# Fitting a minibinder to the strand edge of MutT

The edge of a β-strand poses two chemical problems at once. Its backbone needs precisely aligned hydrogen-bond partners, while the side chains around it, some oily and some charged, each need suitable company. Here a 69-residue minibinder faces such a site on the DNA mismatch repair protein MutT. All the structures and binding outcomes that follow are computed, and none has been measured.

The target sequence: MKLATLCYVRKDKKTLMLHRVKKPDDVHEGKWNGLGGKFEPGESPEDCVIREVREESGLKIRRPKLKGVLTFPDFAKREDWYVFVFTASDFTGRLLDSPEGNLAWIPDRDLLKLNLWGGDKVFLPLLDRPGCFSGKFRYRGGRLLTYSVENYR

The starting binder: QNYDDPDKASVSAELLPNGTLVEARLNSGETLPFFFDGDDVIAENVTPEQVRFLKRVAELVRAAFAANQ

In silico complex, binder last:
């Protein structure tokens, strides 16, 4: 199984999104995602999200806020994925080119218009709410089959 | 618990060939299982207020599965 983080960096009613277009065999090809990646040994979710945002964007985030967790059973190559989801609005630095795709600041009102995973349409609105969510999204061949979301607090 | 905000419900959903099976669970612990196909919502032992709420939940669920295009 895999552990990962996902971060939505926000500024002035916009969210930094990554258009996944530079790796043809990427399961996310053509999708827009937040920033993130896999844990390294010994990392907390916060350690991982800070490192991954720095590596993918050049930005140094501070005080990322944990918004929830996602479970993707049997996702790509038959692996289970567990993802910690954060937002961050306190950051420094300037954007660097990403080998994963094109970074863009997307107005928050336009996020749901992007080419997203179906499950992202479910949890992205929850980023603006107090409390935490836990979502489980089962995909097969890029198609969402089932999901569940629990809201805490 | 009031039925004004479908985003506060905990939701599970399954896409089937002939529609979508959903369970909405409110903060009160009340659960409302239902099925929908397009605008048609099918649920047992529900009030008109609950039907209106379930239609709003169905809109959110439908948007999630619409990305399968």
């Amino acid at each position: 199984m895999k552990l990962a983080t996902l971060c939505y960096v926000r500024k002035d009613k916009k969210t930094l999104m990554l258009h996944r277009v530079k790796k043809p065999d990427d399961v996310h090809e053509g999708k827009w995602n937040g920033l993130g990646g896999k844990f390294e040994p010994g990392e907390s979710p916060e350690d991982c999200v800070i490192r991954e945002v720095r590596e993918e964007s050049g930005l140094k985030i501070r005080r990322p806020k944990l918004k929830g967790v996602l479970t993707f059973p049997d996702f790509a190559k038959r692996e289970d994925w567990y993802v910690f989801v954060f937002t961050a609005s306190d950051f420094t630095g300037r954007l660097l080119d990403s080998p994963e795709g094109n970074l863009a600041w997307i107005p928050d009102r336009d996020l749901l218009k992007l080419n997203l995973w179906g499950g992202d349409k479910v949890f992205l609105p929850l980023l603006d709410r107090p409390g935490c969510f836990s979502g489980k999204f089962r995909y097969r061949g890029g198609r969402l089959l089932t999901y569940s979301v629990e809201n805490y607090r | 618990q009031n039925y004004d905000d479908p985003d506060k419900a905990s939701v599970s959903a399954e896409l089937l060939p002939n529609g979508t099976l959903v369970e909405a669970r409110l903060n009160s612990g009340e659960t409302l299982p239902f099925f929908f196909d397009g605008d048609d919502v099918i649920a047992e032992n529900v009030t008109p207020e609950q039907v209106r709420f379930l239609k709003r939940v169905a809109e959110l669920v439908r948007a999630a599965f619409a990305a399968n295009q």

The site includes a target strand running from R143 to N151, a nearby helix carrying K121, V122, P125 and L126, and the loop residue R129. Residues numbered above 100 are always the target's, and lower numbers are the binder's unless stated otherwise. Each trial mutates the best design so far, the incumbent, and is compared with it.

## Trial 1: V11D and E14W

On the binder's first strand, V11 rests against Y147 and pairs its backbone with V149, while E14 touches T146. The variant is far less likely to bind, by the model, and gets no reliable placement. A charge beside the Y147 ring may be costly, though the bulky tryptophan could also be responsible.

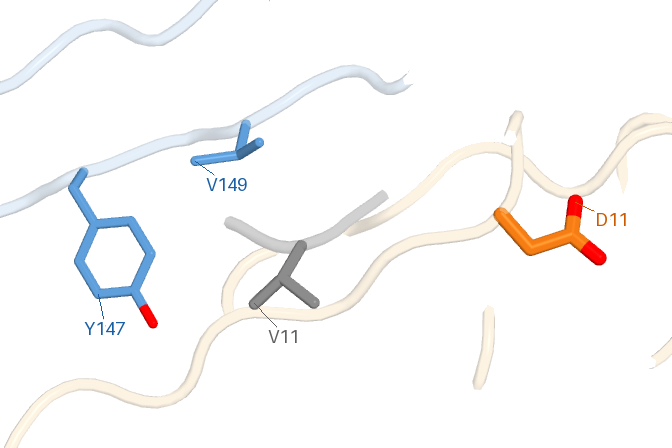
V11D overlaid on the earlier pose near Y147 and V149, with the old side chain gray, the new one orange and target residues blue. In every panel, a dashed line is a polar contact in that particular model; only those that persist from model to model count as bonds in the text.

## Trial 2: S10N and V11I

S10 hydrogen-bonds to E150 and the backbone of N151, and V11 lies against Y147. This pair comes out far ahead in the prediction and becomes the incumbent. N10 keeps serine's bonds and also reaches the N151 side chain, although A9 loses its backbone bond to N151. I11 keeps valine's partners. The longer polar side chain plausibly helps, but neither mutation is tested alone.

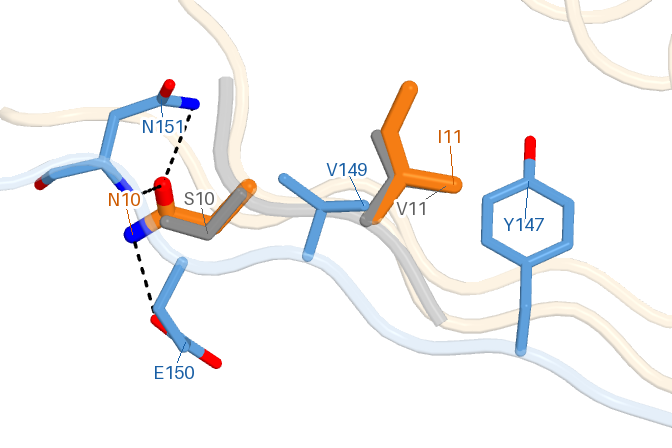
S10N and V11I beside Y147, V149, E150 and N151.

## Trial 3: I11V and N27P

I11 contacts Y147 and V149, while N27, in a loop, grazes R153. Together the mutations are predicted to be strongly deleterious. V11 retains both partners, and P27 has no lasting contact. These small differences explain little, though proline might distort the loop.

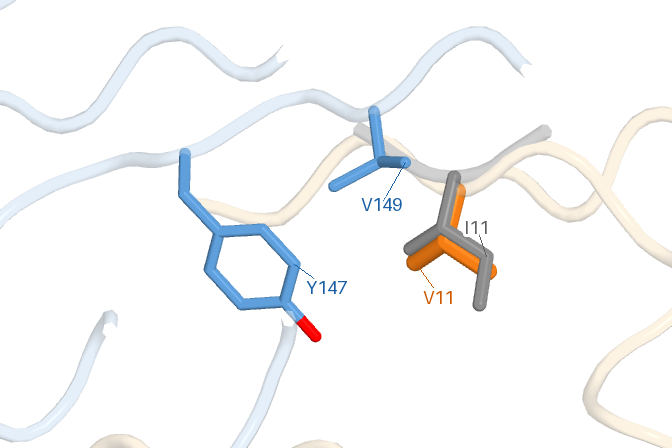
I11V next to Y147 and V149.

## Trial 4: D7L and L21R

The loop residue D7 makes a backbone hydrogen bond to R129, and L21, on the second strand, has no regular target partner. The variant is more likely to bind, by the model, so both mutations carry forward. L7 settles against P125, L126 and R129, A9 regains its bond to N151, and R21 stays off the interface. Leucine covering a nonpolar patch is the likeliest explanation, though R21 may contribute indirectly.

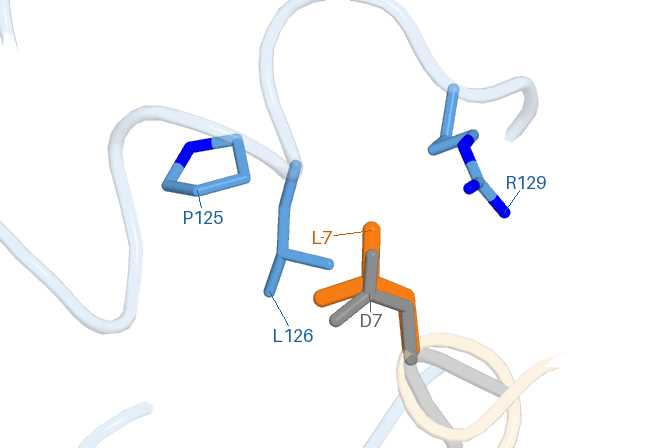
D7L with P125, L126 and R129.

## Trial 5: D5Q, I11K, V61M and F65V

D5 forms a salt bridge with R129, and I11 touches Y147. From the binder's helix, V61 also meets Y147, while F65 covers L144, L145 and Y147. The combination comes out far behind in the prediction, with no dependable binding pose. Removing a charge pair, placing lysine in a nonpolar cluster and shrinking F65 could each hurt.

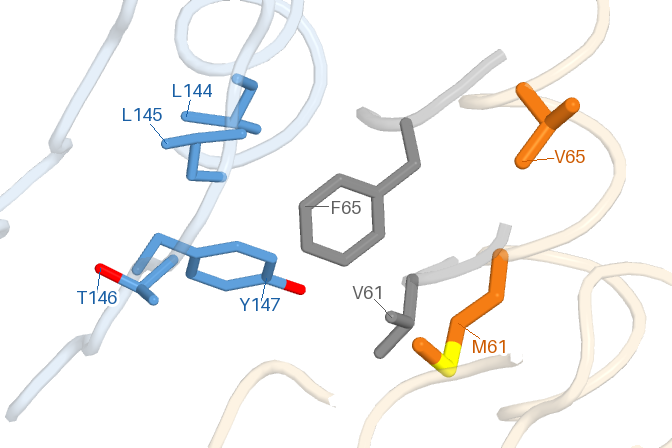
F65V and V61M, overlaid on the earlier pose, with L144, L145, T146 and Y147.

## Trial 6: P6F, S12T, N27D and T31V

S12 brushes Y147 and S148, while P6, N27 and T31 have no persistent target contacts. By the model, binding becomes much less likely. Yet T12 now rests on S148, and D27 gains a salt bridge to R153. The contacts do not explain the loss.

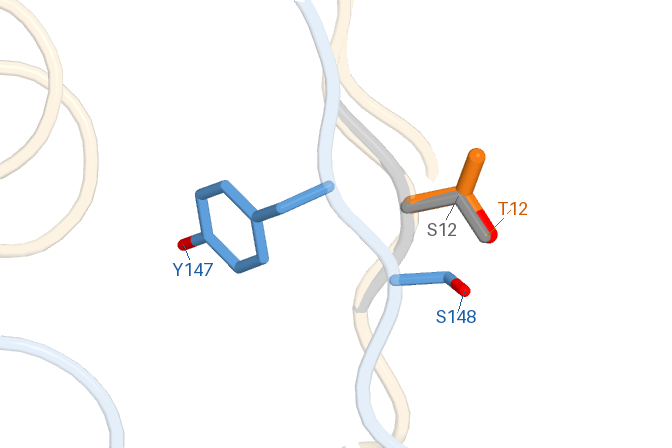
S12T beside Y147 and S148.

## Trial 7: L7D and N10S

Two positions return to their starting residues: L7, which covers P125, L126 and R129, and N10, which bonds to E150 and the N151 backbone. The prediction puts this variant far behind. D7 forms a salt bridge with R129 but gives up leucine's packing, and S10 touches E150 without a hydrogen bond. The new charge pair apparently cannot repay the combined losses.

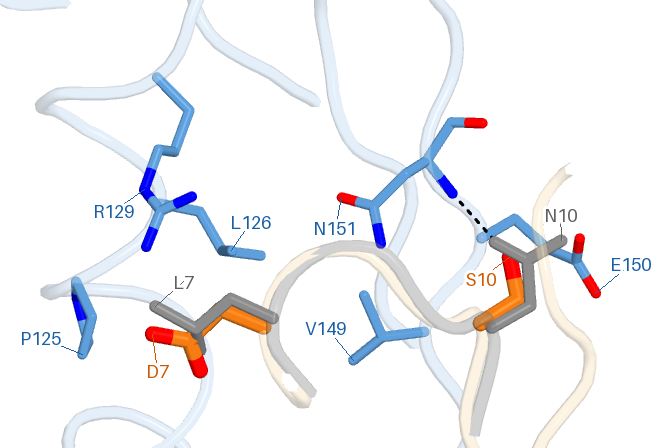
L7D and N10S among P125, L126, R129, E150 and N151.

## Trial 8: A9L and A67M

A9 bonds through its backbone to N151, and A67, on the helix, leans on K121. Enlarging both is predicted to be highly deleterious. L9 keeps its bond, M67 turns to R143, and K8 and A63 gain contacts. However, L7 leaves L126, and N68 loses both R143 and its bond to the L144 backbone. The extra bulk may displace more useful interactions.

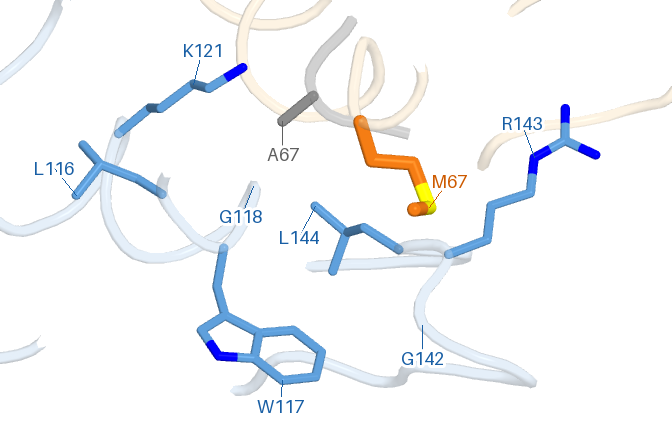
A67M near K121, R143 and L144.

## Trial 9: A13N, A64F, A67L and N68L

A13 pairs its backbone with Y147 and nestles against it. A64 lightly touches G118, K121, V122, L144 and Y147, A67 meets K121, and N68 contacts R143 and L144. The variant is far less likely to bind, by the model, and cannot be placed with confidence. Larger side chains may not fit where the alanines sit, and leucine cannot replace asparagine's hydrogen bond to the L144 backbone.

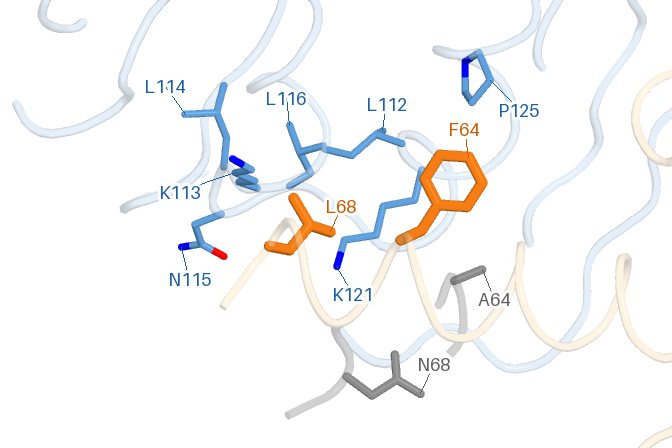
A64F and N68L, overlaid on the earlier pose, with target residues including L116, K121 and P125.

## Trial 10: A63E and A64F

A63 just reaches K121, while A64 faces both the target's helix and its strand. This pair falls far behind in the prediction, and no trustworthy pose emerges. A64F is shared with the previous trial, suggesting too little room for a ring, although neither trial isolates it.

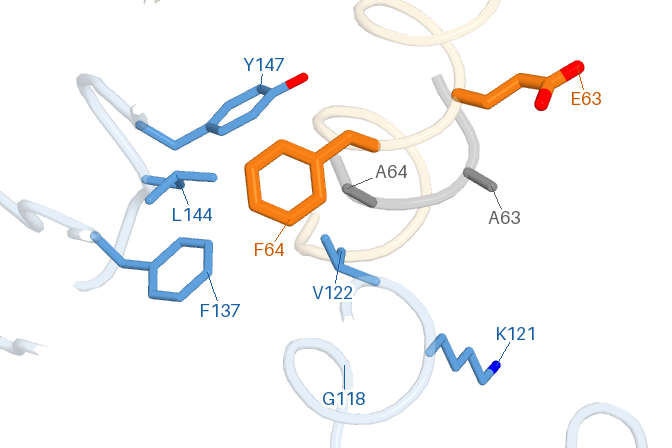
A64F and A63E with G118, K121, V122, F137, L144 and Y147.

## Trial 11: N10D and F65L

N10 hydrogen-bonds to E150 and the N151 backbone, and F65 spans L144, L145 and Y147. The predicted effect is severely deleterious, leaving the binder's position uncertain. Aspartate lacks asparagine's side-chain hydrogen-bond donor and may be repelled by E150, while leucine offers less surface than phenylalanine. Either could account for the result.

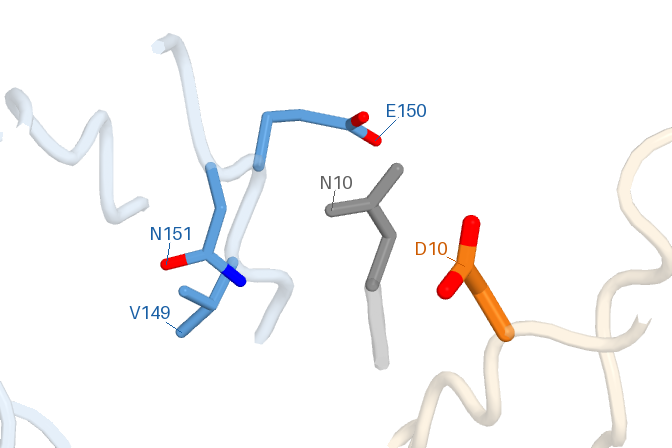
N10D, overlaid on the earlier pose, beside V149, E150 and N151.

## Trial 12: I11W and V61W

I11 and V61 both press against Y147, one from the strand and one from the helix. With two tryptophans, the design is much less likely to bind, by the model. It has no reliable pose, probably because the large rings overcrowd the space around the tyrosine.

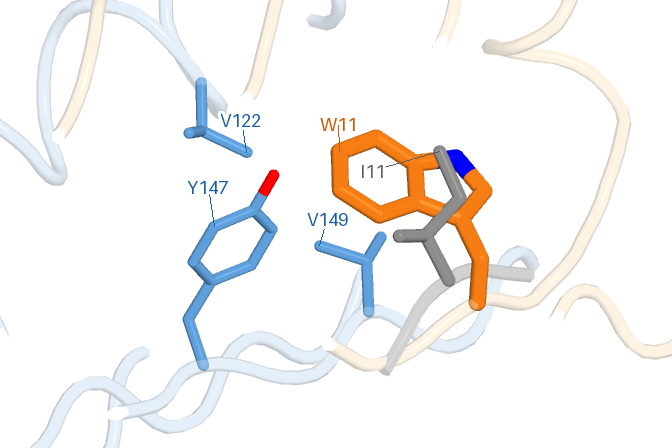
I11W with V122, Y147 and V149.

## Trial 13: N2D, I11V, T20V and F36I

Only I11 has steady target partners, Y147 and V149. N2 lies in a loop, T20 on the second strand and F36 on the third. The set is predicted to be beneficial and becomes the incumbent. V11 keeps both partners, the other three stay off the interface, and V61 loses touch with Y147. The contacts do not account for the gain, which may arise within the binder's own fold. Valine is evidently acceptable at position 11, casting suspicion on N27P in trial 3.

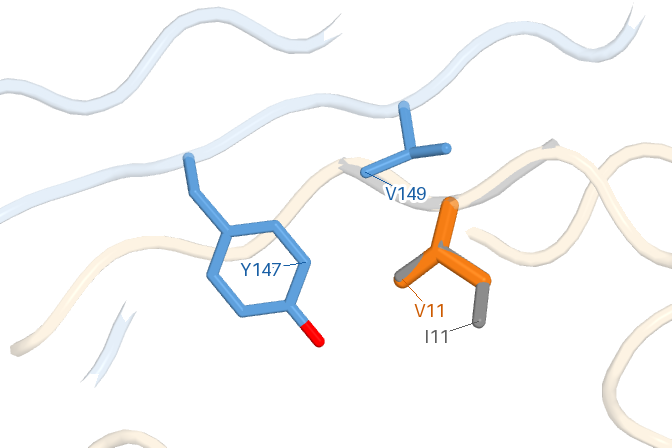
I11V alongside Y147 and V149.

## Trial 14: R25K and F65R

R25 reaches from the second strand to form a salt bridge with E150, and F65 lies across L144, L145 and Y147. The variant comes out far behind in the prediction. K25 loses the bridge despite keeping the charge. R65 bonds to the L144 and L145 backbones but sits near the like-charged R143, and N68 trades its usual contacts for a hydrogen bond to the target's K31. The new polar bonds seem poor compensation for the lost packing and bridge.

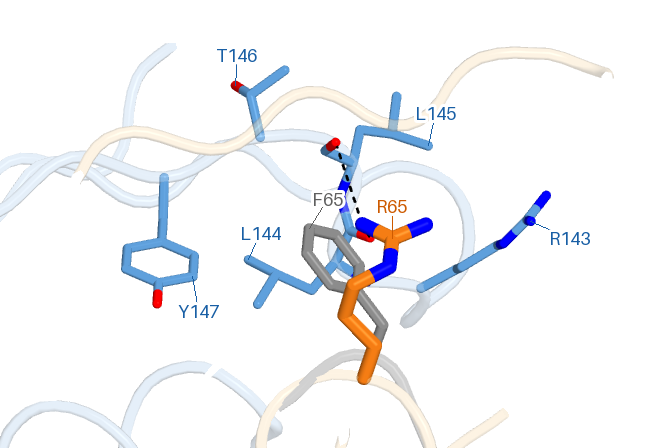
F65R against the target strand from R143 to Y147.

## Trial 15: D5Q and A63W

D5 pairs its charge with R129, while A63 skims K121. By the model, this variant is far less likely to bind. W63 gains contacts with L112 and K121, as does K8 with R129 and N151, but Q5 loses the salt bridge and L7 slips off L126. The loop's original grip may matter more than the added surface.

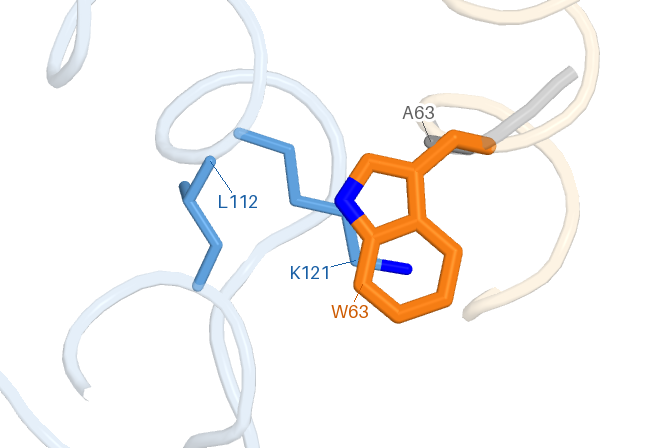
A63W near L112 and K121.

## Trial 16: K8L, S12M, A13T and F65V

K8 sits near the like-charged R129, and S12 grazes Y147 and S148. A13 and F65 both contact Y147, with F65 also covering L144 and L145. The mutations are predicted to be strongly deleterious, and no convincing complex forms. Any relief of repulsion may be outweighed by crowding at position 13 or the missing ring at 65.

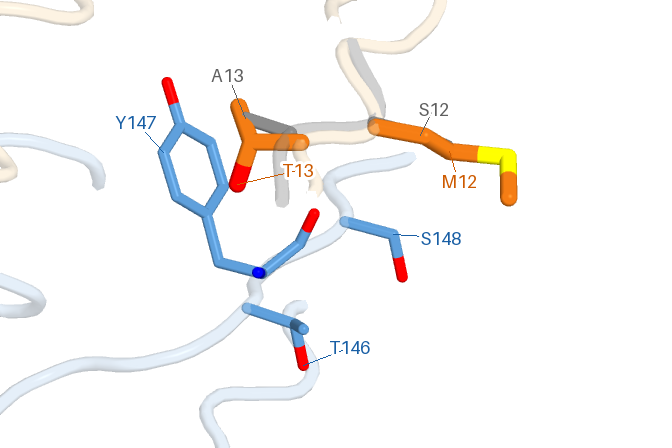
A13T and S12M, overlaid on the earlier pose, with T146, Y147 and S148.

## Trial 17: D5W, S12Y, A13S and F65M

D5 bridges to R129, S12 lightly meets Y147 and S148, and A13 and F65 both rest on Y147. This design lands far behind in the prediction, without a dependable pose. Losing the charge pair and altering the packing around Y147 are plausible causes, but the four effects cannot be separated.

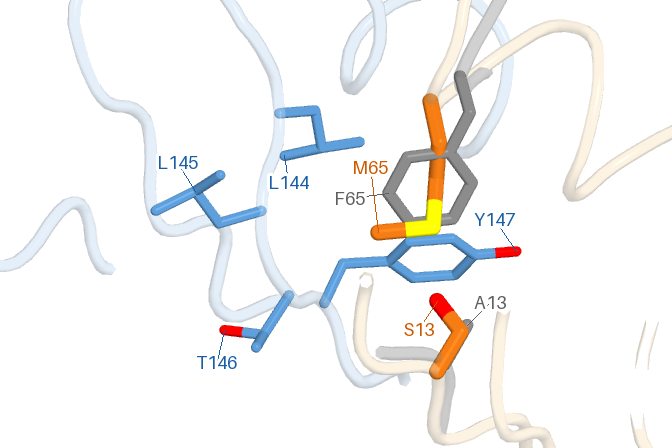
F65M and A13S with L144, L145, T146 and Y147.

## Trial 18: N10V and F65Y

N10 hydrogen-bonds to E150 and N151, while F65 covers L144, L145 and Y147. Binding is much less likely, by the model. The binder shifts, neither new residue holds a lasting contact, and L7, A9 and V11 lose interactions too. Valine cannot make asparagine's side-chain bonds, and tyrosine's hydroxyl may fit poorly against the nonpolar patch.

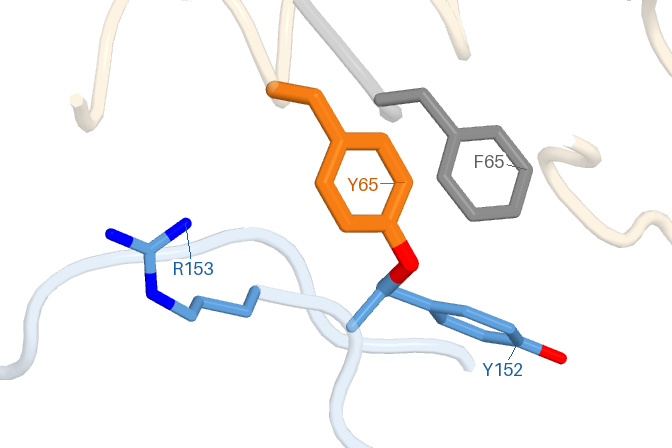
F65Y, with the old binder overlaid on the new pose and Y152 and R153 drawn.

## What MutT wants from a binder

The best design in the series is that of trial 13, which comes out far ahead of the start in the prediction. It carries N2D, D7L, S10N, T20V, L21R and F36I, and its interface is modelled with confidence.

Its sequence: QDYDDPLKANVSAELLPNGVRVEARLNSGETLPFFIDGDDVIAENVTPEQVRFLKRVAELVRAAFAANQ

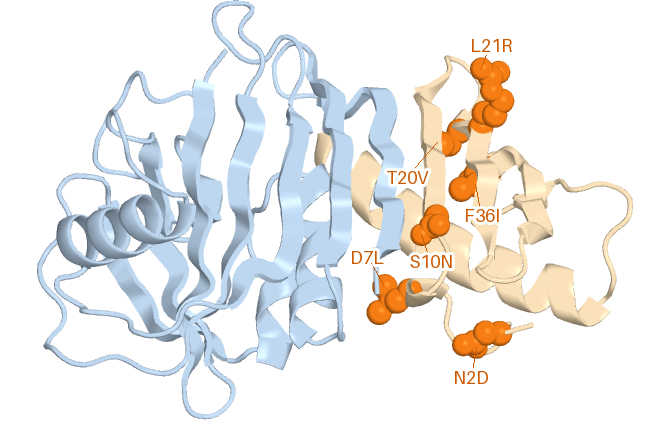
The final complex, with the target pale blue, the binder pale orange and side chains that differ from the start as orange spheres.

The predictions favor a binder strand paired along the target's edge, with the backbones of V11, A13 and L15 bonded to V149, Y147 and L145. Around Y147 they prefer closely fitting nonpolar side chains: valine or isoleucine at 11, alanine at 13 and 64, and phenylalanine at 65, which also covers L144 and L145. Leucine at 7 adds a second nonpolar contact, on P125 and L126.

Polar groups frame this core. The favored arrangement has asparagine at 10 bonding to E150 and N151, aspartate at 5 pairing with R129, arginine at 25 pairing with E150, and asparagine at 68 holding the L144 backbone.

Because the mutations come in groups, these preferences are inferences. Still, the predictions disfavor variants that replace F65, put a charge or a large ring at 11, enlarge 13 or 64, or give up either salt bridge. They also count against adding contacts at the rim at the expense of those already in place.